# Mutations in a minibinder against a DUF3833 protein

Target, a DUF3833 domain-containing protein from Alphaproteobacteria: MKVERYKKNKPHLDLEKFFSGNITAWGLFEDPFGFVRKRFSCIIKGSWDKKFNTLNIKEDFIYDDGIQETRNWKLIKVSDNRYEGLTDNVIGKAIGYTSGNTFNWKYTFELSLFGRKTRVNFDDWMYLQNNEVIINKAIMRKFGIKLGTVILFYKKN

Starting minibinder, 92 residues: GEEELKKDLEEKYEKVREIASKEGPEAKEIAEELGEALKDPDENPEESILRMFQIEDAVEEKNPEAADKARKASRELYNALMALAKYLLENK

In silico complex, binder last:
């Protein structure tokens, strides 16, 4: 797997360790030419349930046009390096792996645009910079065609 | 130059429109919306790409055998869009 390229990188990323508690994030969407078309911030609250190996994450987004959105993820840690996630608008489940300072997951997301629903694929990468900071880059595609790129900066409070 | 890139975009769009028009009113309607968006190819290219995806989905739903043809035509249109939009952005 491509994520294993980073297995010697430090610090080691455990999603439940990073995402437990309060996190502030800032992000943007780049169109295919690299121009920023949207910016947003996000307040994230996560809790780890060790009994069920489940990480619950609530994301409250505020976009630069004032629109607000809430997204709830439920991630099950199925092994030391594998997570499976569920949220509204994801078809099936998101499957992801950690290695070193890195996490990668892929998922199909259903967008509602122009009064129609369209499924797109995300290839989503997180890179732990230190114990308090993640840089996240996700590429949106369908049928090999790039729609754009989402970049986020996460900071633990 | 710009006129050659516009001609290529129009030719690739027409191929997508012809495929979509054979596959029912929904795909045809989306193709008309796409044609309108392509009049300003560098403004919001992600919206044109999303419409291409919606055409491909609508074609596949109505006639799965046409899905590969629609997908190939959409890729050619995508490449033409990227070339023209890049040219326009570099010459502003």
């Amino acid at each position: 797997m491509k994520v294993e390229r980073y297995k010697k990188n430090k610090p080691h990323l455990d999603l439940e360790k990073f995402f437990s508690g309060n996190i502030t994030a800032w992000g943007l969407f780049e169109d295919p030419f690299g121009f920023v078309r949207k910016r947003f911030s996000c307040i994230i609250k996560g809790s780890w349930d060790k009994k069920f190996n489940t990480l619950n994450i609530k994301e409250d987004f505020i976009y630069d046009d004032g629109i607000q959105e809430t997204r709830n993820w439920k991630l099950i840690k199925v092994s030391d390096n594998r997570y499976e996630g569920l949220t509204d608008n994801v078809i099936g489940k998101a499957i992801g792996y950690t290695s070193g300072n890195t996490f990668n997951w892929k998922y199909t997301f259903e967008l509602s645009l122009f009064g129609r629903k369209t499924r797109v694929n995300f290839d989503d990468w997180m890179y732990l910079q230190n114990n308090e900071v993640i840089i996240n880059k996700a590429i949106m595609r369908k049928f090999g065609i790039k729609l754009g790129t989402v970049i986020l900066f996460y900071k633990k409070n | 130059g710009e006129e050659e890139l516009k001609k290529d975009l129009e030719e690739k769009y027409e191929k997508v429109r012809e495929i979509a028009s054979k596959e029912g009113p929904e795909a045809k309607e989306i193709a008309e919306e796409l044609g309108e968006a392509l009049k300003d190819p560098d403004e919001n290219p992600e919206e044109s790409i999303l419409r291409m995806f919606q055409i491909e989905d609508a074609v596949e739903e109505k006639n799965p055998e046409a899905a590969d043809k629609a997908r190939k035509a959409s890729r050619e249109l995508y490449n033409a869009l990227m070339a023209l939009a890049k040219y326009l952005l570099e010459n502003k």

The target site combined strands and loops, with hydrophobic side chains (F29, F33, F35, L113, F114, F143, I145, L147) among charged ones (D31, R37, R116, K142). The binder faced it mainly with helices 3 and 4, while helix 2 reached target R116. All structures and outcomes here came from computational prediction, and none was measured.

## Candidate 1: E33Q, E56R, A85I

Together, E33Q, E56R and A85I were strongly disfavored by the calculation relative to the start, which remained the working design. Binder E33 had formed a salt bridge with target R116, A85 had rested against target F33, and E56 had lacked a steady partner. The variant could not be placed reliably, so its contacts offered no explanation.

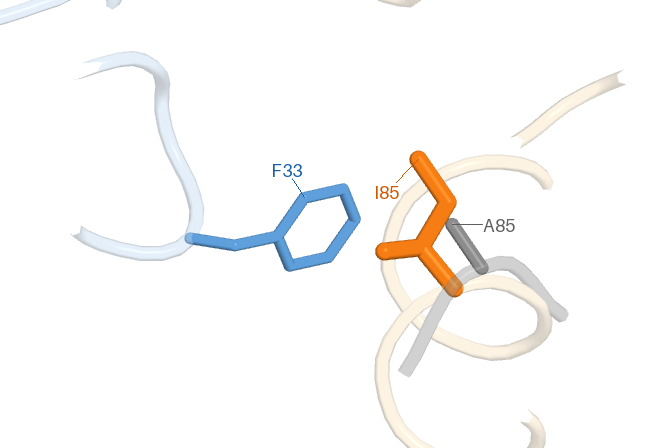
A85I beside target F33, with the variant laid onto the earlier pose (old side chain gray, new one orange, target residues blue). Only one of the repeated predictions is pictured each time, with dashes for its possible hydrogen bonds; some don't hold up in repeat predictions, and the text doesn't count them.

## Candidate 2: P45Q

The calculation disfavored P45Q. In helix 3, proline had touched target D31 and F33, whereas glutamine kept only F33. Binder D42 also lost its backbone hydrogen bond to target R37. Despite new contacts elsewhere, a flexible polar side chain may have suited this spot less well.

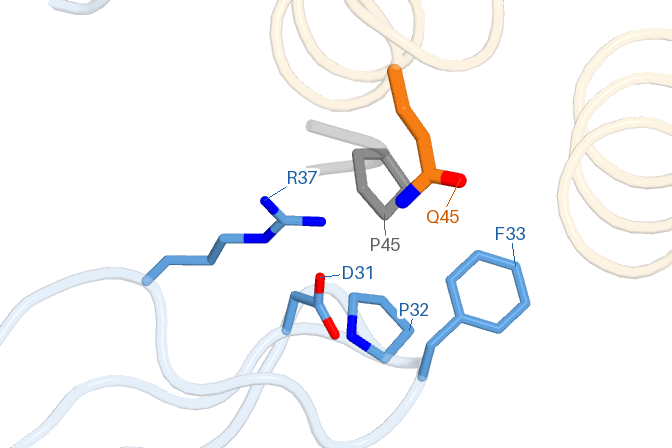
P45Q with target D31, P32, F33 and R37.

## Candidate 3: E46V

E46V was about neutral and was not kept. The helix 3 glutamate had lain against target F29 and P32, near the like charge of D31, while valine contacted D31 without that charge. Any relief may have been offset by other losses, including the hydrogen bond from binder D42 to target R37.

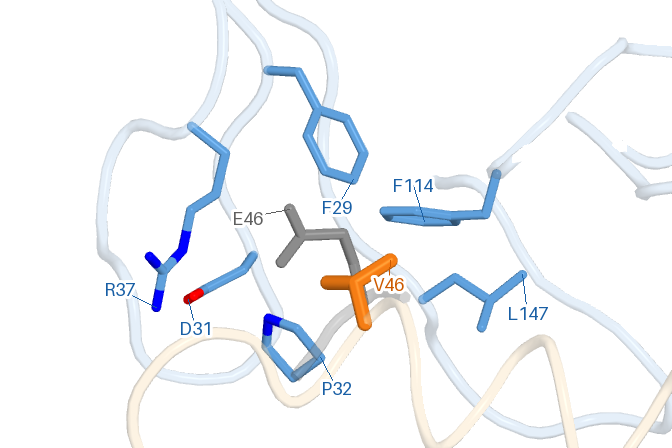
E46V among target F29, D31, P32, R37, F114 and L147.

## Candidate 4: L50V

L50V was strongly favored by the calculation and entered the working design. Leucine had contacted target L113 and L147, and valine met L113 and F114. Nearby, binder E46 gained a salt bridge with target R37. The shorter hydrophobic side chain plausibly let helix 3 settle better against the target.

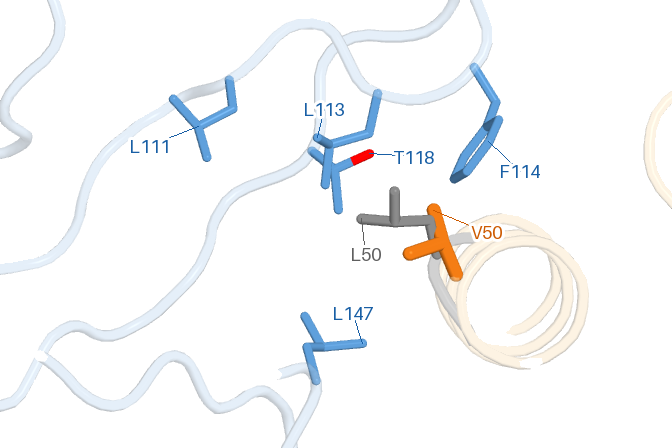
L50V with target L111, L113, F114, T118 and L147.

## Candidate 5: P45L

The calculation was essentially indifferent to P45L, so proline stayed. Both side chains leaned on target F33, which binder K86 now reached too, while binder E46 drew away from target D31. Compared with the glutamine result, this suggested that nonpolar character mattered more than the proline ring.

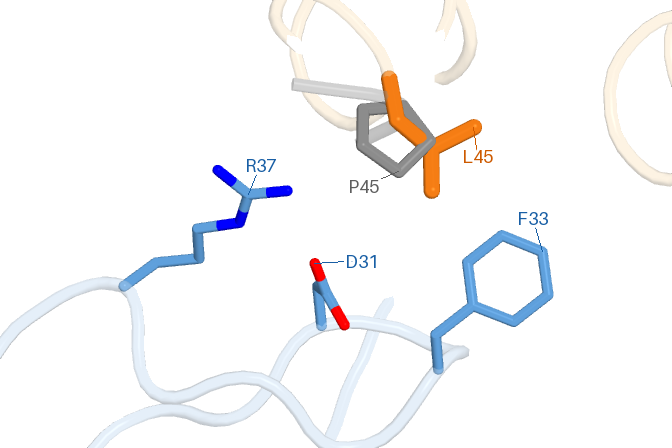
P45L near target D31, F33 and R37.

## Candidate 6: D42P

D42P, in the loop before helix 3, made no appreciable difference and was set aside. Aspartate had only grazed target R37 in the working design, and proline found no lasting partner. There was apparently little to lose here.

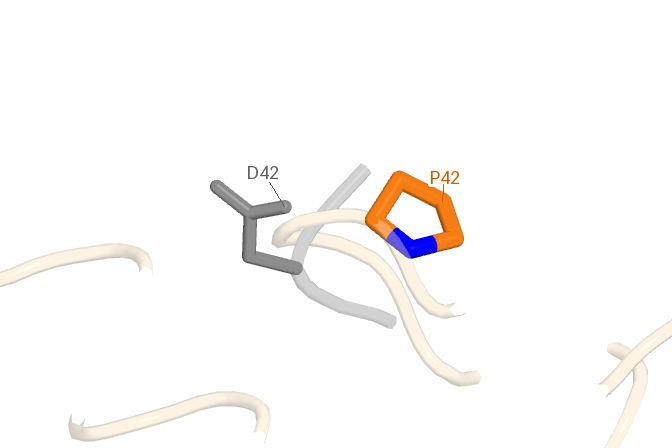
D42P, with no target residue close enough to be drawn.

## Candidate 7: E43D

E43D was neither favored nor disfavored, and glutamate was retained. Both versions of this loop residue made a backbone hydrogen bond to target R37. Such a bond need not depend on side-chain length, which probably explained the tolerance.

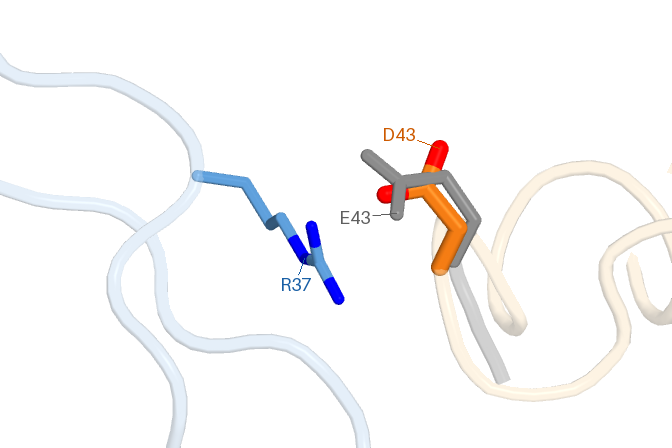
E43D beside target R37.

## Candidate 8: Y78T

The calculation strongly disfavored Y78T. Tyrosine on helix 4 had lain against target I145, but threonine scarcely reached it, and binder R75 lost its I145 contact as well. The small side chain likely left this hydrophobic patch poorly covered.

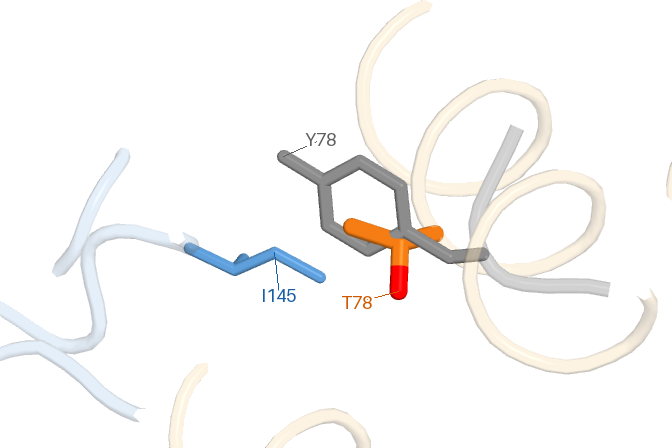
Y78T beside target I145.

## Candidate 9: F53H, Q54I, R75L

The combination of F53H, Q54I and R75L was heavily disfavored. On helix 3, histidine kept the contacts of F53 with target K142 and F143 but lost I145 and L147. Isoleucine still touched target R116 but could not make the hydrogen bonds of Q54 to target T118 and the L113 backbone. On helix 4, leucine only brushed target I145, where R75 had rested. Any of these losses could have contributed.

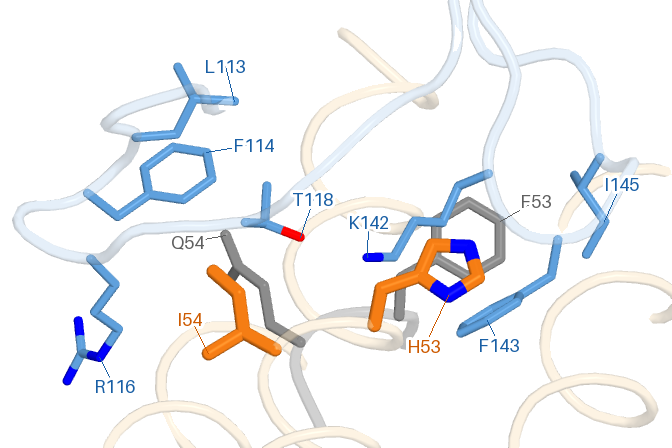
F53H and Q54I with target L113, F114, R116, T118, K142, F143 and I145.

## Candidate 10: E33Y

E33Y was disfavored by the calculation. The salt bridge from this helix 2 position to target R116 gave way to a glancing tyrosine contact. Binder E26 picked up a bridge to the same arginine, apparently without making up the difference.

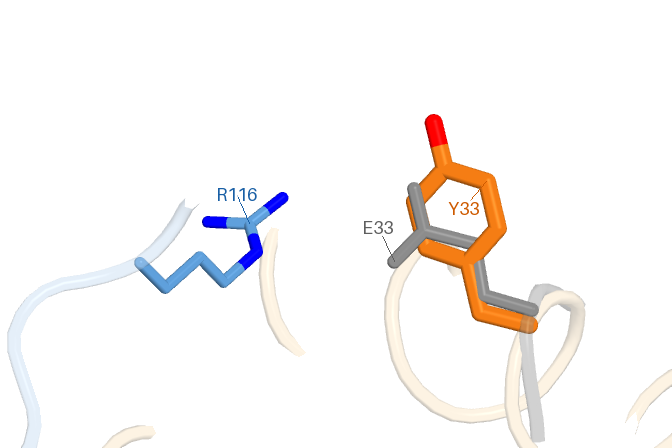
E33Y beside target R116.

## Candidate 11: L89G

The calculation disfavored L89G. Leucine near the end of helix 4 had covered target F33 and F35, and glycine held on to neither. With no other contacts changed, lost hydrophobic burial was the simplest reading, although glycine can also destabilize a helix.

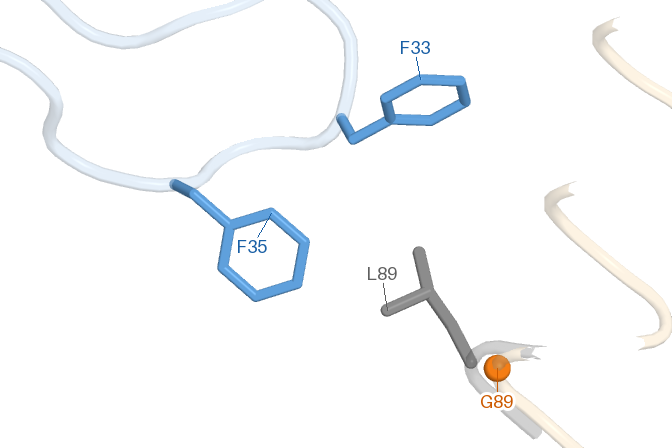
L89G with target F33 and F35.

## Candidate 12: E46V

E46V, now made alongside V50, was favored and carried forward. Glutamate had contacted target D31, R37 and F114, forming a salt bridge with R37 but sitting near the negative charge of D31. Valine gave up the bridge and nestled among target F29, D31, F114 and L147. Since the same mutation had been neutral alongside L50, the smaller neighbor may have opened the way to this largely hydrophobic patch.

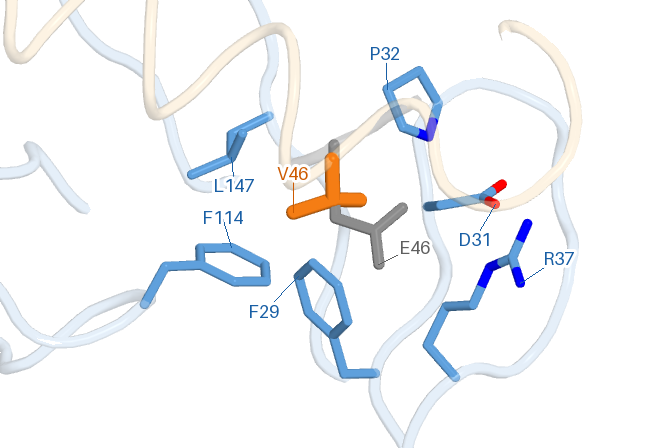
E46V surrounded by target F29, D31, P32, R37, F114 and L147.

## Candidate 13: E47F

E47F, on helix 3, was sharply disfavored. Both side chains touched target F114, but with phenylalanine present, binder V46 lost F114, V50 lost target L147, and R51 lost its hydrogen bond to the F114 backbone. The bulky ring seemed to disturb its neighbors' fit, despite some new contacts.

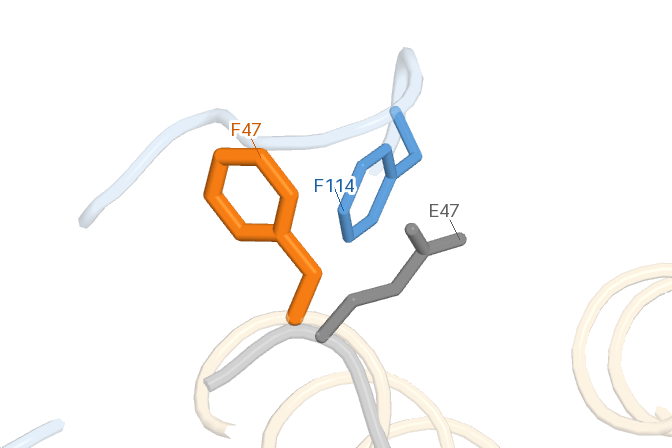
E47F beside target F114.

## Candidate 14: E33V, F53A, D57G

Made together, E33V, F53A and D57G were strongly disfavored by the calculation. Valine and glycine had no steady partners, which removed the salt bridges to target R116 and K142, respectively. Alanine retained target K142 and F143 but fell short of I145 and L147. The bridge from binder E29 to target R116 also vanished. Charge and packing effects could not be separated.

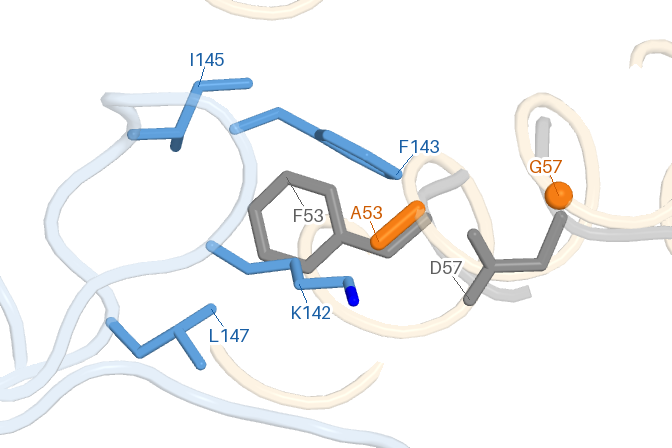
F53A and D57G with target K142, F143, I145 and L147.

## Candidate 15: E56Y, R71A, A85V

The set E56Y, R71A and A85V was favored, and all three joined the working design. On helix 3, tyrosine contacted target K142 and F143, where glutamate had met only F143. On helix 4, A71 preserved the contact with target F143 and V85 that with target F33. Binder F53 additionally reached target T118 and V120, and I49 reached target P32. Broader nonpolar contact was a plausible cause, but no single mutation could be credited.

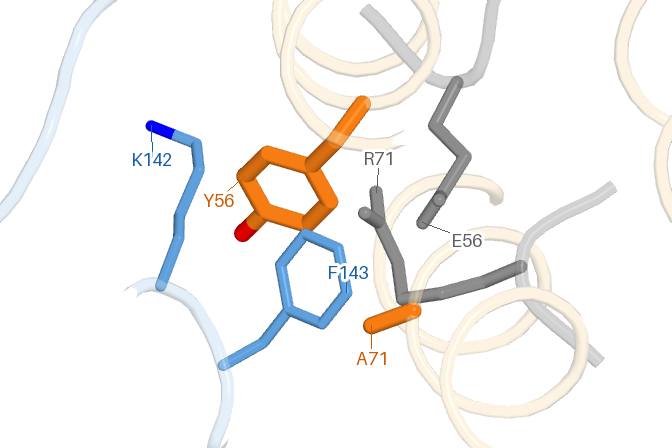
E56Y and R71A with target K142 and F143.

## Candidate 16: E33V, I49M, R75K

E33V, I49M and R75K were jointly disfavored by a wide margin. Methionine kept the contacts of I49 with target P32 and L147, and lysine kept those of R75 with target F143 and I145, backbone hydrogen bond included. Valine lost the salt bridge to target R116, making E33V a natural suspect. It was not isolated, however, and binder Q54 also lost its hydrogen bond to target T118.

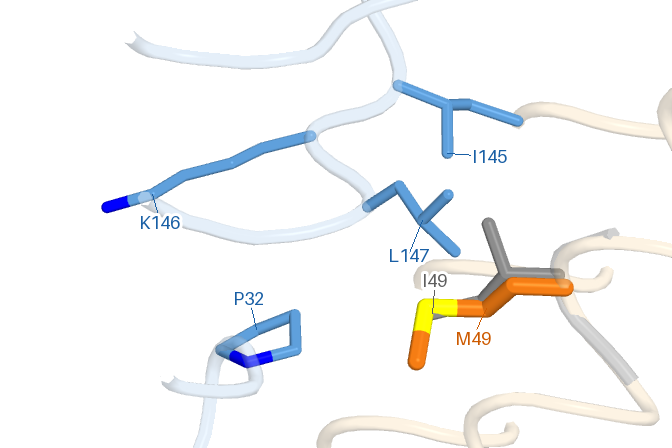
I49M with target P32, I145, K146 and L147.

## Candidate 17: E29D, F53I, S74K

With E29D, F53I and S74K, the candidate was strongly disfavored. Binder E29 had formed a salt bridge with target R116, S74 had touched target F143, and F53 had sat among target T118, V120, R141, K142, F143, I145 and L147. The new placement was too uncertain to read contacts from. A shorter acid, a missing ring or crowding by lysine might each have mattered.

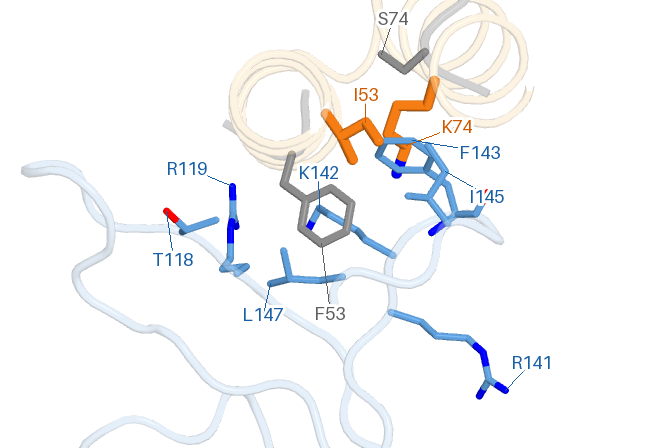
F53I and S74K laid onto the earlier pose, with target T118, R119, R141, K142, F143, I145 and L147.

## The final design

Candidate 15 was the best overall, strongly favored over the start and with a confidently predicted interface. It carried E46V, L50V, E56Y, R71A and A85V.

Final sequence: GEEELKKDLEEKYEKVREIASKEGPEAKEIAEELGEALKDPDENPVESIVRMFQIYDAVEEKNPEAADKAAKASRELYNALMALVKYLLENK

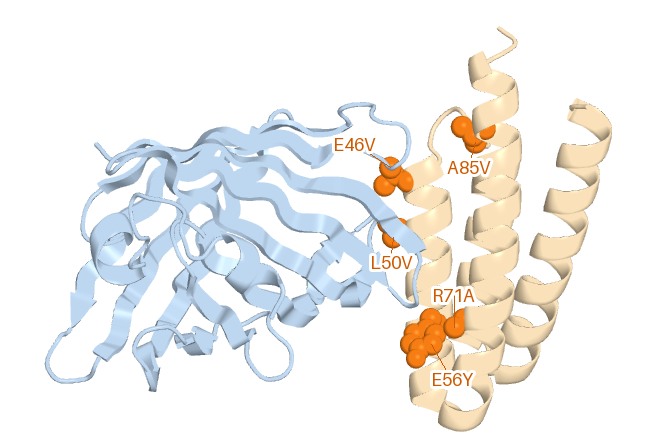
The final complex, with the target pale blue, the binder pale orange and side chains that differ from the start as orange spheres.

## What this target wanted from a binder

Along helix 3, the predictions favored hydrophobic side chains of fitting size. Compact valines at binder positions 46 and 50 suited the surface around target F114, with V46 helping only once V50 was present. Aromatic F53 reached target I145 and L147, and Y56, favored together with A71 and V85, lay against target K142 and F143. On helix 4, the preference was for large side chains, with Y78 against target I145 and L89 against target F33 and F35. Binder position 45 accepted proline or leucine better than glutamine.

Around this core, the favored designs kept complementary polar groups. Acidic E29 and E33 paired with target R116, D57 paired with target K142, and Q54 hydrogen-bonded to target T118 and the L113 backbone. Of these binder positions, only 33 was tested alone. The mutations tried at loop positions 42 and 43 mattered little.

The predictions argued against removing the acid at binder position 33, cutting back Y78 or L89, and placing phenylalanine at 47. Every candidate that replaced F53 was also strongly disfavored, although each carried other mutations.